The target is a nucleotidyltransferase family protein from Bacteroidota.

Target sequence: MDLKSIISQHHQAFINLCQKYQVEKIYAFGSSITSNFNPETSDIDIIVKIDIQNPADRGDALLSFWNKLEELFKRKVDLLTDDAIKNPYLKKNIDQTKKLIYDRRGEKVFN

Starting minibinder sequence: QSLLAKLRDVFRSPNEDPDRALEVLRKLADEDPRSAERIVLILETMINDLRARGYTEDAEILAEILEKFKEDRQ

This is the structural model for those sequences.
Amino acid sequence: MDLKSIISQHHQAFINLCQKYQVEKIYAFGSSITSNFNPETSDIDIIVKIDIQNPADRGDALLSFWNKLEELFKRKVDLLTDDAIKNPYLKKNIDQTKKLIYDRRGEKVFN
Amino acid sequence: QSLLAKLRDVFRSPNEDPDRALEVLRKLADEDPRSAERIVLILETMINDLRARGYTEDAEILAEILEKFKEDRQ
Repeated sequence: MDLKSIISQHHQAFINLCQKYQVEKIYAFGSSITSNFNPETSDIDIIVKIDIQNPADRGDALLSFWNKLEELFKRKVDLLTDDAIKNPYLKKNIDQTKKLIYDRRGEKVFN
Repeated sequence: QSLLAKLRDVFRSPNEDPDRALEVLRKLADEDPRSAERIVLILETMINDLRARGYTEDAEILAEILEKFKEDRQ
């Protein structure tokens, strides 16, 4: 059982939140995409791309979206943004293993 | 309100009153000491995003606030 199943259970609410906060893409990574993931209790690890340029508005949207995801999934969400990973070995590993779970253009939630 | 919601005030006017921002962080940690590690994680995430997008002055002001908050907790 995986993160994709949890998102499917909350599909419309998840899509609505992504649209409200101008989310372009979400990737899952780390334990969220492994066989050790427990859909009832595990933390959710995501990378989010939000299409907002103004830093105050962007910060507000990131925190609000982050909060609403924790309310929706009833667990901690560990959120990163797509360009903020500094450790090059960690970044390489995440880039090689991350899975696209939302894409505004293609509705990748189900793929 | 969640911790994430309470931290929004820290980011609405990041450069106008850094001492007030630090006092907000201290109050949150005083009210719930278990929140301190989560506060650090959230602020580091936001600082790293600001740096990655080129908002270096905003990022460094928040980074200084976070460093003072961390010093309190040694």

Every structure and binding effect described here is predicted by computation rather than measured.

## Step 1: A5E+F11Y+Y55F

Q: How does A5E+F11Y+Y55F change affinity for the target?

A: It is predicted to raise it, making this variant the current lead. In the binder's first helix, Ala5 has no stable partner, whereas Glu5 hydrogen-bonds to target Asn67, despite sitting near target Glu71. Binder Tyr11 keeps phenylalanine's contact with target Leu63, adds target Gly59 and hydrogen-bonds to the backbone of target Pro55. In a binder loop, Phe55 stays against that proline but gives up tyrosine's bond to the backbone of target Gln53. The gains may outweigh that loss, though no single replacement can take the credit.

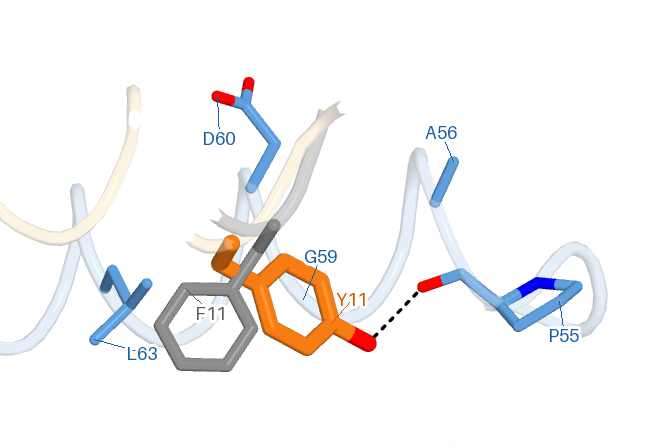
F11Y, with the old side chain in gray, the new in orange, and target residues including Pro55, Gly59 and Leu63 in blue. In every panel, a dashed line is a polar contact in that particular model; the text follows the consensus of the predictions, so the two can differ.

## Step 2: R8Q+I42F+D49N

Q: Which binds more strongly, R8Q+I42F+D49N or the current lead?

A: The lead, by a wide predicted margin. Its Arg8 forms a salt bridge with target Asp60, while in its third helix Ile42 rests on target Trp66 and Asp49 pairs with target Arg58. The variant cannot be placed reliably, but neutral amides would forfeit those charge pairs, and phenylalanine may crowd the tryptophan.

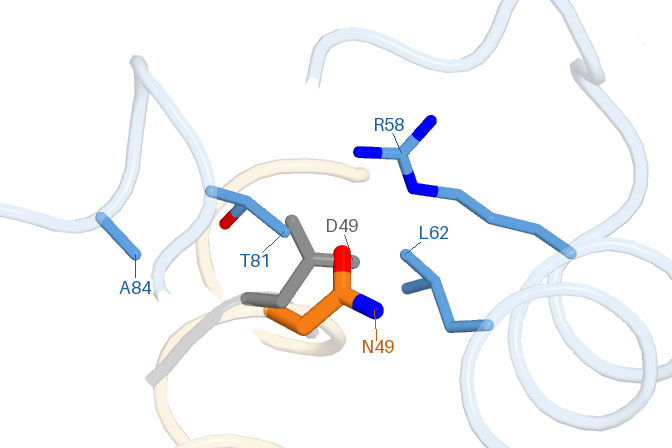
D49N laid onto the lead's pose, near target Arg58 and Thr81.

## Step 3: M46L+N48D+R51E

Q: Does M46L+N48D+R51E do anything to binding?

A: Yes, it strengthens predicted binding, and these third-helix replacements all join the current lead. Binder Asn48 only grazes target Ala84 and binder Arg51 has no lasting contact, but Asp48 and Glu51 each form a salt bridge with target Lys86. Binder Leu46 keeps methionine's contacts with target Leu62 and Leu63, though not Gly59. Matching the lysine's positive charge plausibly helps, even as binder Arg8 and Arg38 lose their respective bonds to target Ser64 and Asp78.

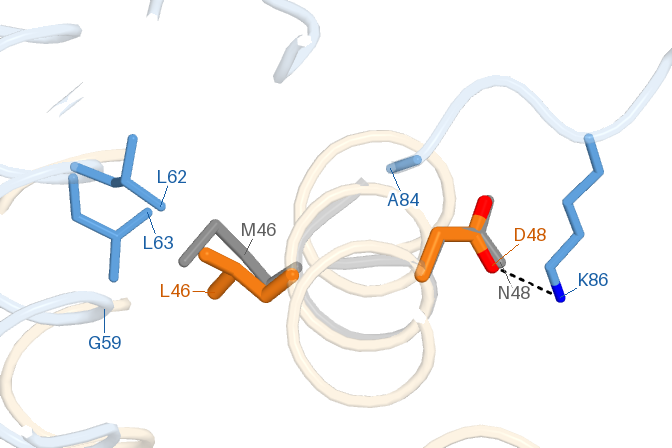
M46L+N48D beside target Leu62, Leu63, Ala84 and Lys86.

## Step 4: S2P+R12K+T45A

Q: Does S2P+R12K+T45A give better affinity than the current lead has?

A: No, predicted affinity is much poorer. Near the binder's tip, Pro2 touches target Asn67 without serine's hydrogen bond, and binder Glu5 stops packing there. Binder Lys12 hardly reaches target Asp60, with which arginine forms a salt bridge, so reach may matter as well as charge. Binder Ala45 still meets target Trp66, as threonine does.

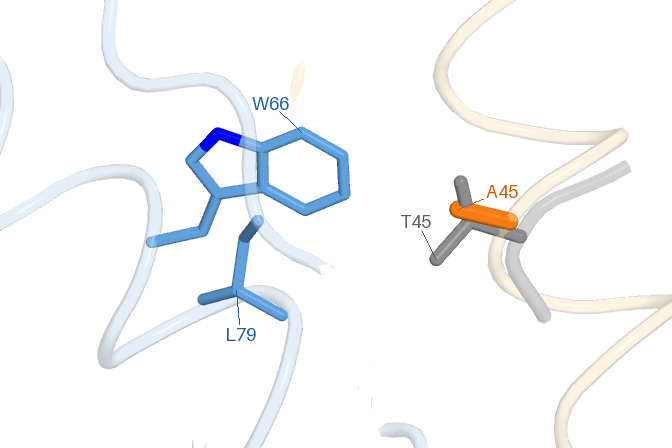
T45A beside target Trp66 and Leu79.

## Step 5: L4V+E5L+I42V

Q: What does L4V+E5L+I42V do to affinity?

A: It is predicted to lower it sharply. Binder Leu4 spans target Trp66, Asn67 and Glu70, while the shorter valine contacts Leu63 and Trp66. Binder Leu5 lies against target Asn67 without glutamate's hydrogen bond, and binder Val42 stays on target Trp66. Polar contacts elsewhere are both gained and lost, so a looser first helix is only a tentative explanation.

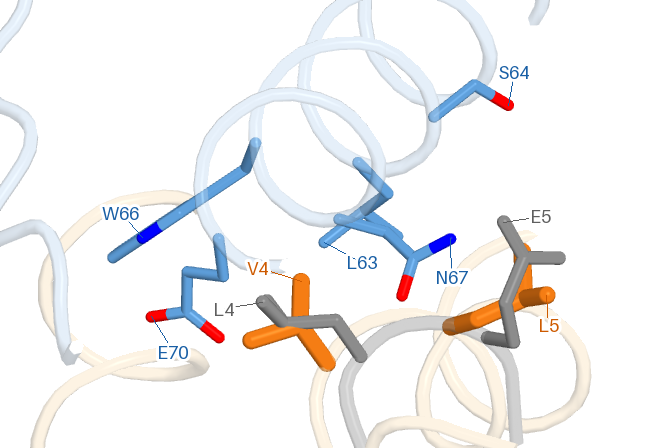
L4V+E5L beside target Leu63, Trp66, Asn67 and Glu70.

## Step 6: L4G+E5M+L50A

Q: Rank L4G+E5M+L50A against the current lead: which binds more strongly?

A: The lead is predicted to be far stronger. Binder Gly4 loses leucine's packing around target Trp66, binder Met5 lets go of target Asn67, and binder Ala50 loses leucine's faint contact with target Pro55. Binder Leu3 and Leu7 move onto target Trp66 and Leu63 respectively, apparently without compensating. Glycine may also destabilize the first helix.

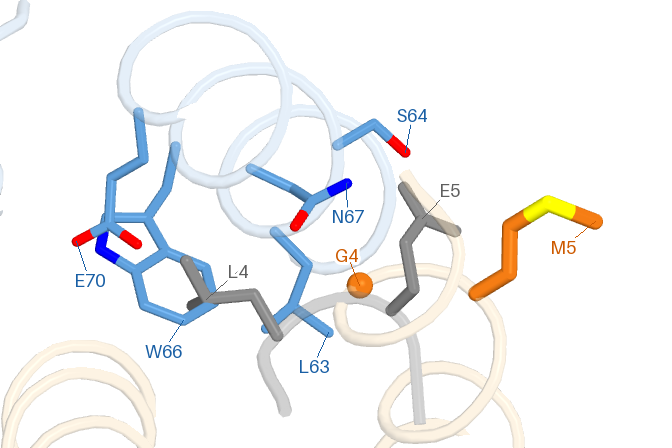
L4G+E5M beside target Trp66, Asn67 and Glu70.

## Step 7: R38H+D49S+A52L

Q: Does R38H+D49S+A52L affect binding?

A: Yes, it greatly weakens predicted binding, leaving no trustworthy model of the complex. In the lead, Arg38 pairs with target Glu70 and bonds to the backbone of target Val77, Asp49 engages target Arg58 and Thr81, and Ala52 nestles against target Asp83 and Ala84. Histidine and serine probably cannot sustain the salt bridges, and leucine may be too bulky.

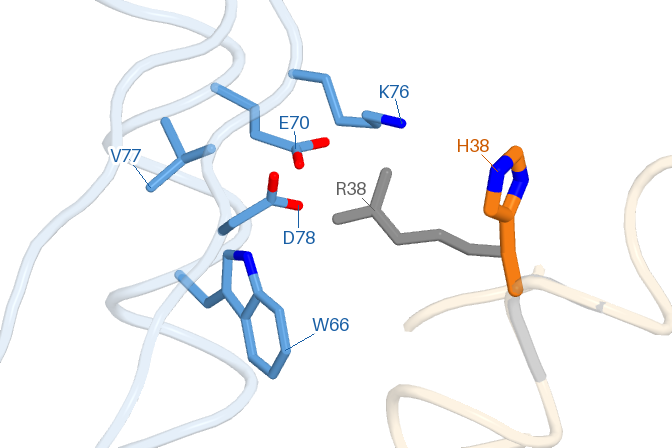
R38H laid onto the lead's pose, near target Glu70, Lys76 and Val77.

## Step 8: Y11L+L46S+L50A

Q: Does Y11L+L46S+L50A improve on the current lead's affinity?

A: No, computed affinity is far poorer, and the variant's placement is uncertain. The lead's Tyr11 and Leu46 converge on target Leu63 from different helices, while its Leu50 brushes target Pro55. Shrinking all three likely strips nonpolar cover from this patch, besides removing tyrosine's hydrogen-bonding hydroxyl.

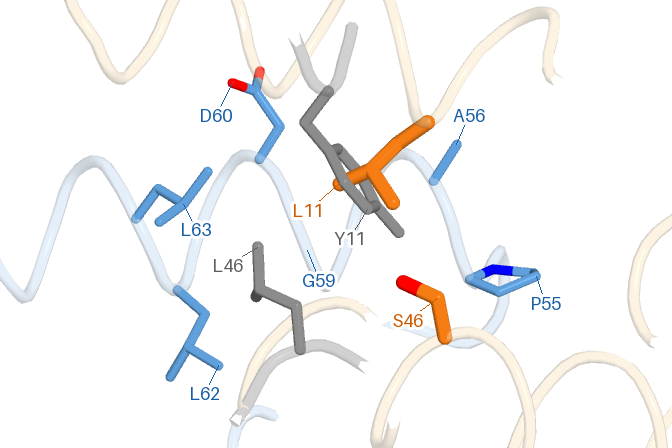
Y11L+L46S with target Pro55, Gly59, Leu62 and Leu63.

## Step 9: L7Y+L46M+L50I

Q: How does L7Y+L46M+L50I change affinity?

A: It is expected to lower it steeply, and no dependable bound arrangement emerges. The lead's Leu7 and Leu50 only skim target Leu63 and Pro55 respectively, and Met46 fits against target Leu62 and Leu63 in the starting binder. The contacts do not explain this result, though bulky tyrosine or beta-branched isoleucine might disturb the binder's own packing.

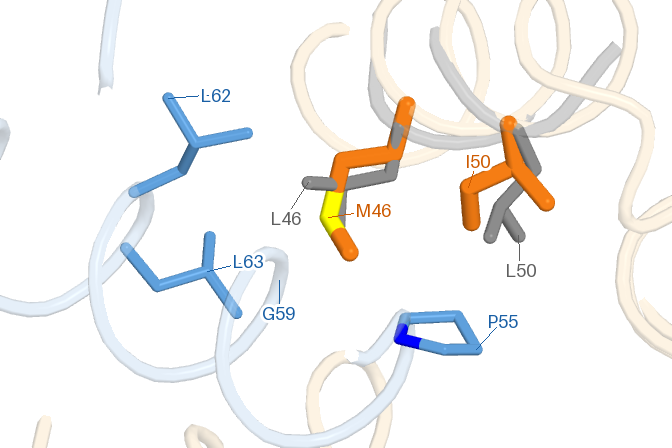
L46M+L50I laid onto the lead's pose, near target Pro55, Leu62 and Leu63.

## Step 10: L4E+R12E+L50G

Q: Which is the stronger binder, L4E+R12E+L50G or the current lead?

A: Predictions heavily favor the lead and leave the variant's position unresolved. Judging from the lead, binder Glu4 would put an acid where leucine meets target Trp66 and Glu70, and binder Glu12 would turn attraction to target Asp60 into repulsion. Binder Gly50 removes a side chain near target Pro55 and may loosen the third helix.

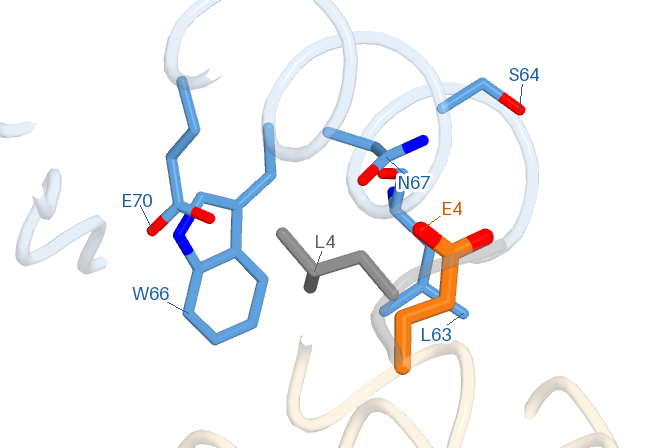
L4E with target Trp66, Asn67 and Glu70.

## Step 11: I42M+L46K+D49G

Q: Does I42M+L46K+D49G make a difference to binding?

A: Yes, modelled binding is much weaker, with no credible complex to inspect. Binder Lys46 would bring a charge to where leucine covers target Leu62 and Leu63, and binder Gly49 cannot replace aspartate's bonds to target Arg58 and Thr81. Either could mask whatever binder Met42 does in isoleucine's place on target Trp66.

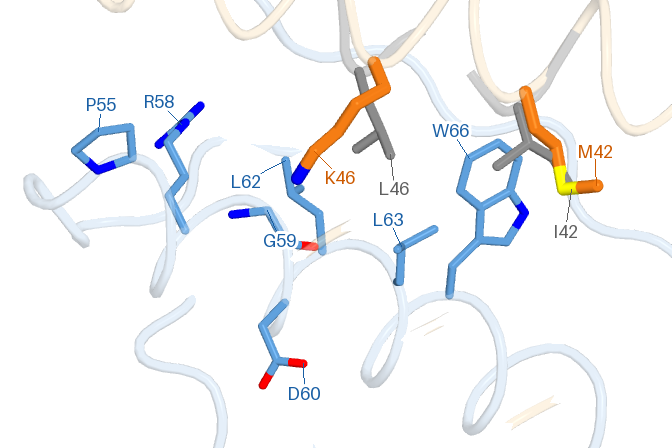
I42M+L46K laid onto the lead's pose, near target Leu62, Leu63 and Trp66.

## Step 12: L4H+Y11R+D48E

Q: Does L4H+Y11R+D48E have better affinity than the current lead?

A: No, its predicted affinity is far lower, and its contacts cannot be assigned. Binder Leu4, on target Trp66, and binder Tyr11, on target Gly59 and Leu63, give way to more polar residues that probably suit those surfaces poorly. Binder Glu48 retains the charge that pairs aspartate with target Lys86, but its separate effect is unknown.

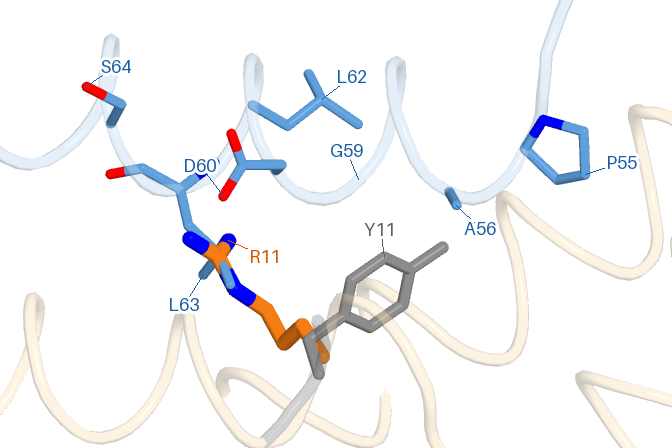
Y11R laid onto the lead's pose, near target Pro55, Gly59 and Leu63.

## Step 13: Y11L+L46Y+F55D

Q: Which way does Y11L+L46Y+F55D move affinity?

A: Strongly downward in the predictions, which offer no convincing bound structure. The binder loses the Tyr11 ring over target Ala56, Gly59 and Leu63, and the Phe55 ring against target Pro55. Aromatic rings pack well on proline, so aspartate is likely a poor substitute. Binder Tyr46 may also overfill leucine's space beside target Leu62.

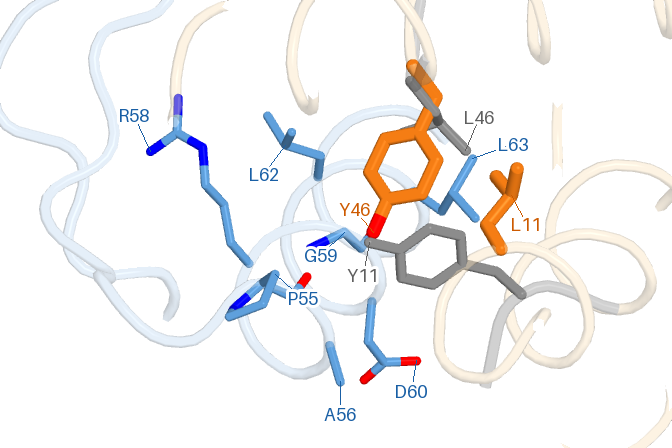
Y11L+L46Y laid onto the lead's pose, near target Pro55, Leu62 and Leu63.

## Step 14: Q1M+R53Q+F55Y

Q: How does Q1M+R53Q+F55Y rank against the current lead?

A: The lead is predicted to bind much more strongly. Binder Gln53 trades arginine's salt bridge with target Asp83 for a hydrogen bond, while removing a positive charge near target Arg58. Binder Tyr55 regains its backbone bond to target Gln53, and binder position 1 stays unengaged. The lost salt bridge may matter, as may reduced packing by binder Arg8 and Arg38, but these mixed changes hardly explain so large a drop.

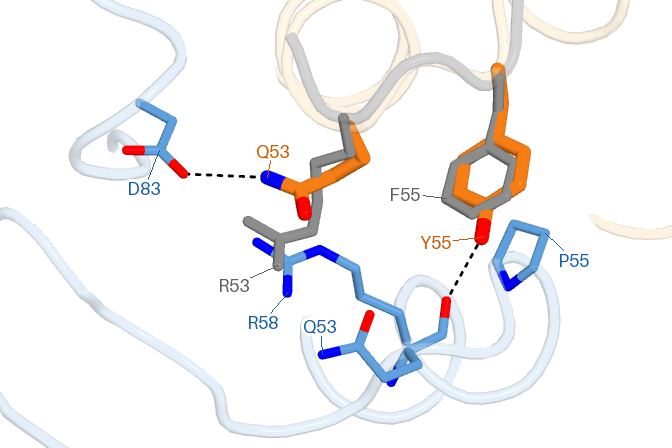
R53Q+F55Y beside target Gln53, Pro55, Arg58 and Asp83.

## Step 15: L7F+I42V+L46E

Q: Does L7F+I42V+L46E alter binding?

A: Yes, it severely weakens predicted binding, and the binder finds no clear resting place. Burying binder Glu46 where leucine meets target Leu62 and Leu63 would probably be costly. Enlarging binder Leu7 at the edge of target Leu63, or trimming binder Ile42 on target Trp66, could contribute too.

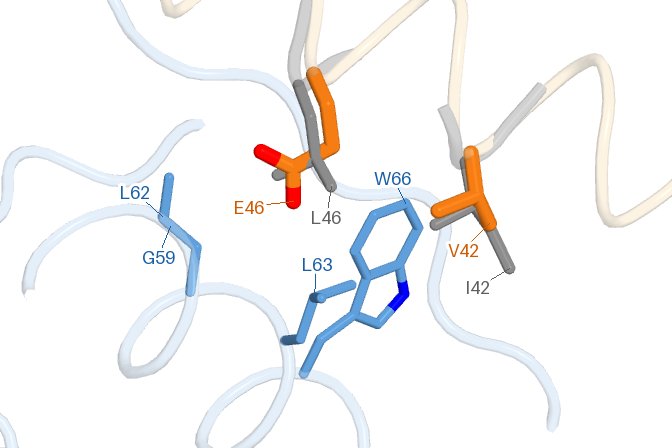
I42V+L46E laid onto the lead's pose, near target Leu62, Leu63 and Trp66.

## Step 16: L4Q+R8Q+R38Q

Q: Does L4Q+R8Q+R38Q beat the current lead on affinity?

A: No, computed affinity is much poorer. Binder Gln4 keeps much of leucine's packing and hydrogen-bonds to target Glu70. Binder Gln8 exchanges the salt bridge with target Asp60 for hydrogen bonds to that residue's backbone and target Ser64. Binder Gln38 scarcely reaches target Glu70 and loses arginine's bond to target Val77, while binder Glu5 releases target Asn67. Neutral hydrogen bonds seem not to make up for the lost charge pairs.

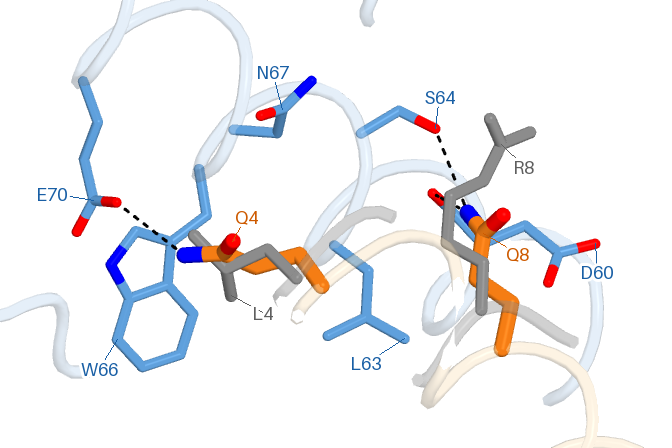
L4Q+R8Q beside target Asp60, Ser64, Trp66 and Glu70.

## Step 17: E5N+D49L+F55T

Q: How does E5N+D49L+F55T change affinity for the target?

A: It is predicted to cut it substantially, leaving the binding geometry in doubt. Binder Leu49 can make neither aspartate's salt bridge with target Arg58 nor its hydrogen bond to target Thr81. Binder Asn5 may fall short of target Asn67, and binder Thr55 likely covers target Pro55 less well than phenylalanine.

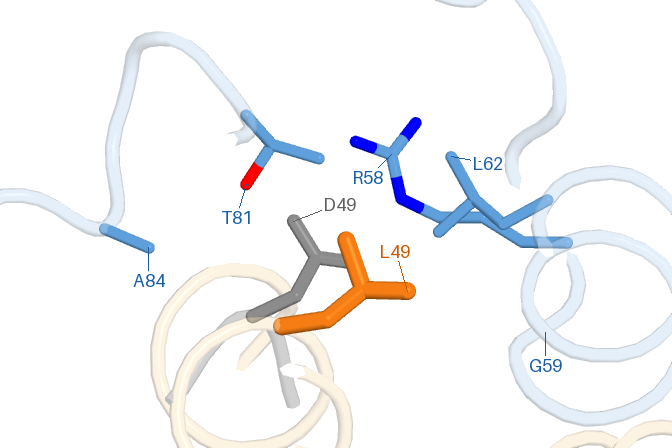
D49L laid onto the lead's pose, near target Arg58 and Thr81.

## The final design

The best design is the lead from step 3, carrying A5E+F11Y+M46L+N48D+R51E+Y55F. It is predicted to bind far better than the starting binder, and its interface is modelled with confidence.

Final sequence: QSLLEKLRDVYRSPNEDPDRALEVLRKLADEDPRSAERIVLILETLIDDLEARGFTEDAEILAEILEKFKEDRQ

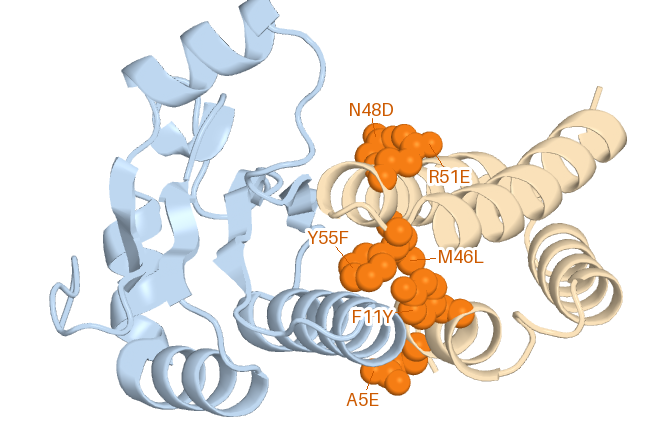
The final complex, with the target in pale blue, the binder in pale orange and side chains that differ from the start as orange spheres.

## What this target wants

The predictions favor a nonpolar center laid over the target helix bearing Leu62, Leu63 and Trp66. The binder supplies it through Leu4, Ile42, Thr45 and a medium-sized hydrophobic residue at 46, leucine in the best design. Aromatic rings at binder positions 11 and 55 extend it toward target Pro55, whose backbone accepts a hydrogen bond from binder Tyr11.

Around that center, they favor complementary charges: binder Arg8 and Arg12 for target Asp60, binder Arg38 for target Glu70, binder Arg53 for target Asp83, binder Asp49 for target Arg58, and binder Asp48 and Glu51 for target Lys86. Binder Ser2 and Glu5 add hydrogen bonds to target Asn67.

Because replacements always come in groups, each positional preference is an inference. With that caution, the predictions argue against shrinking binder Leu4 or making it polar, putting polar, charged or bulky residues at binder position 46, removing the rings at 11 and 55, and neutralizing or reversing the charges around the rim.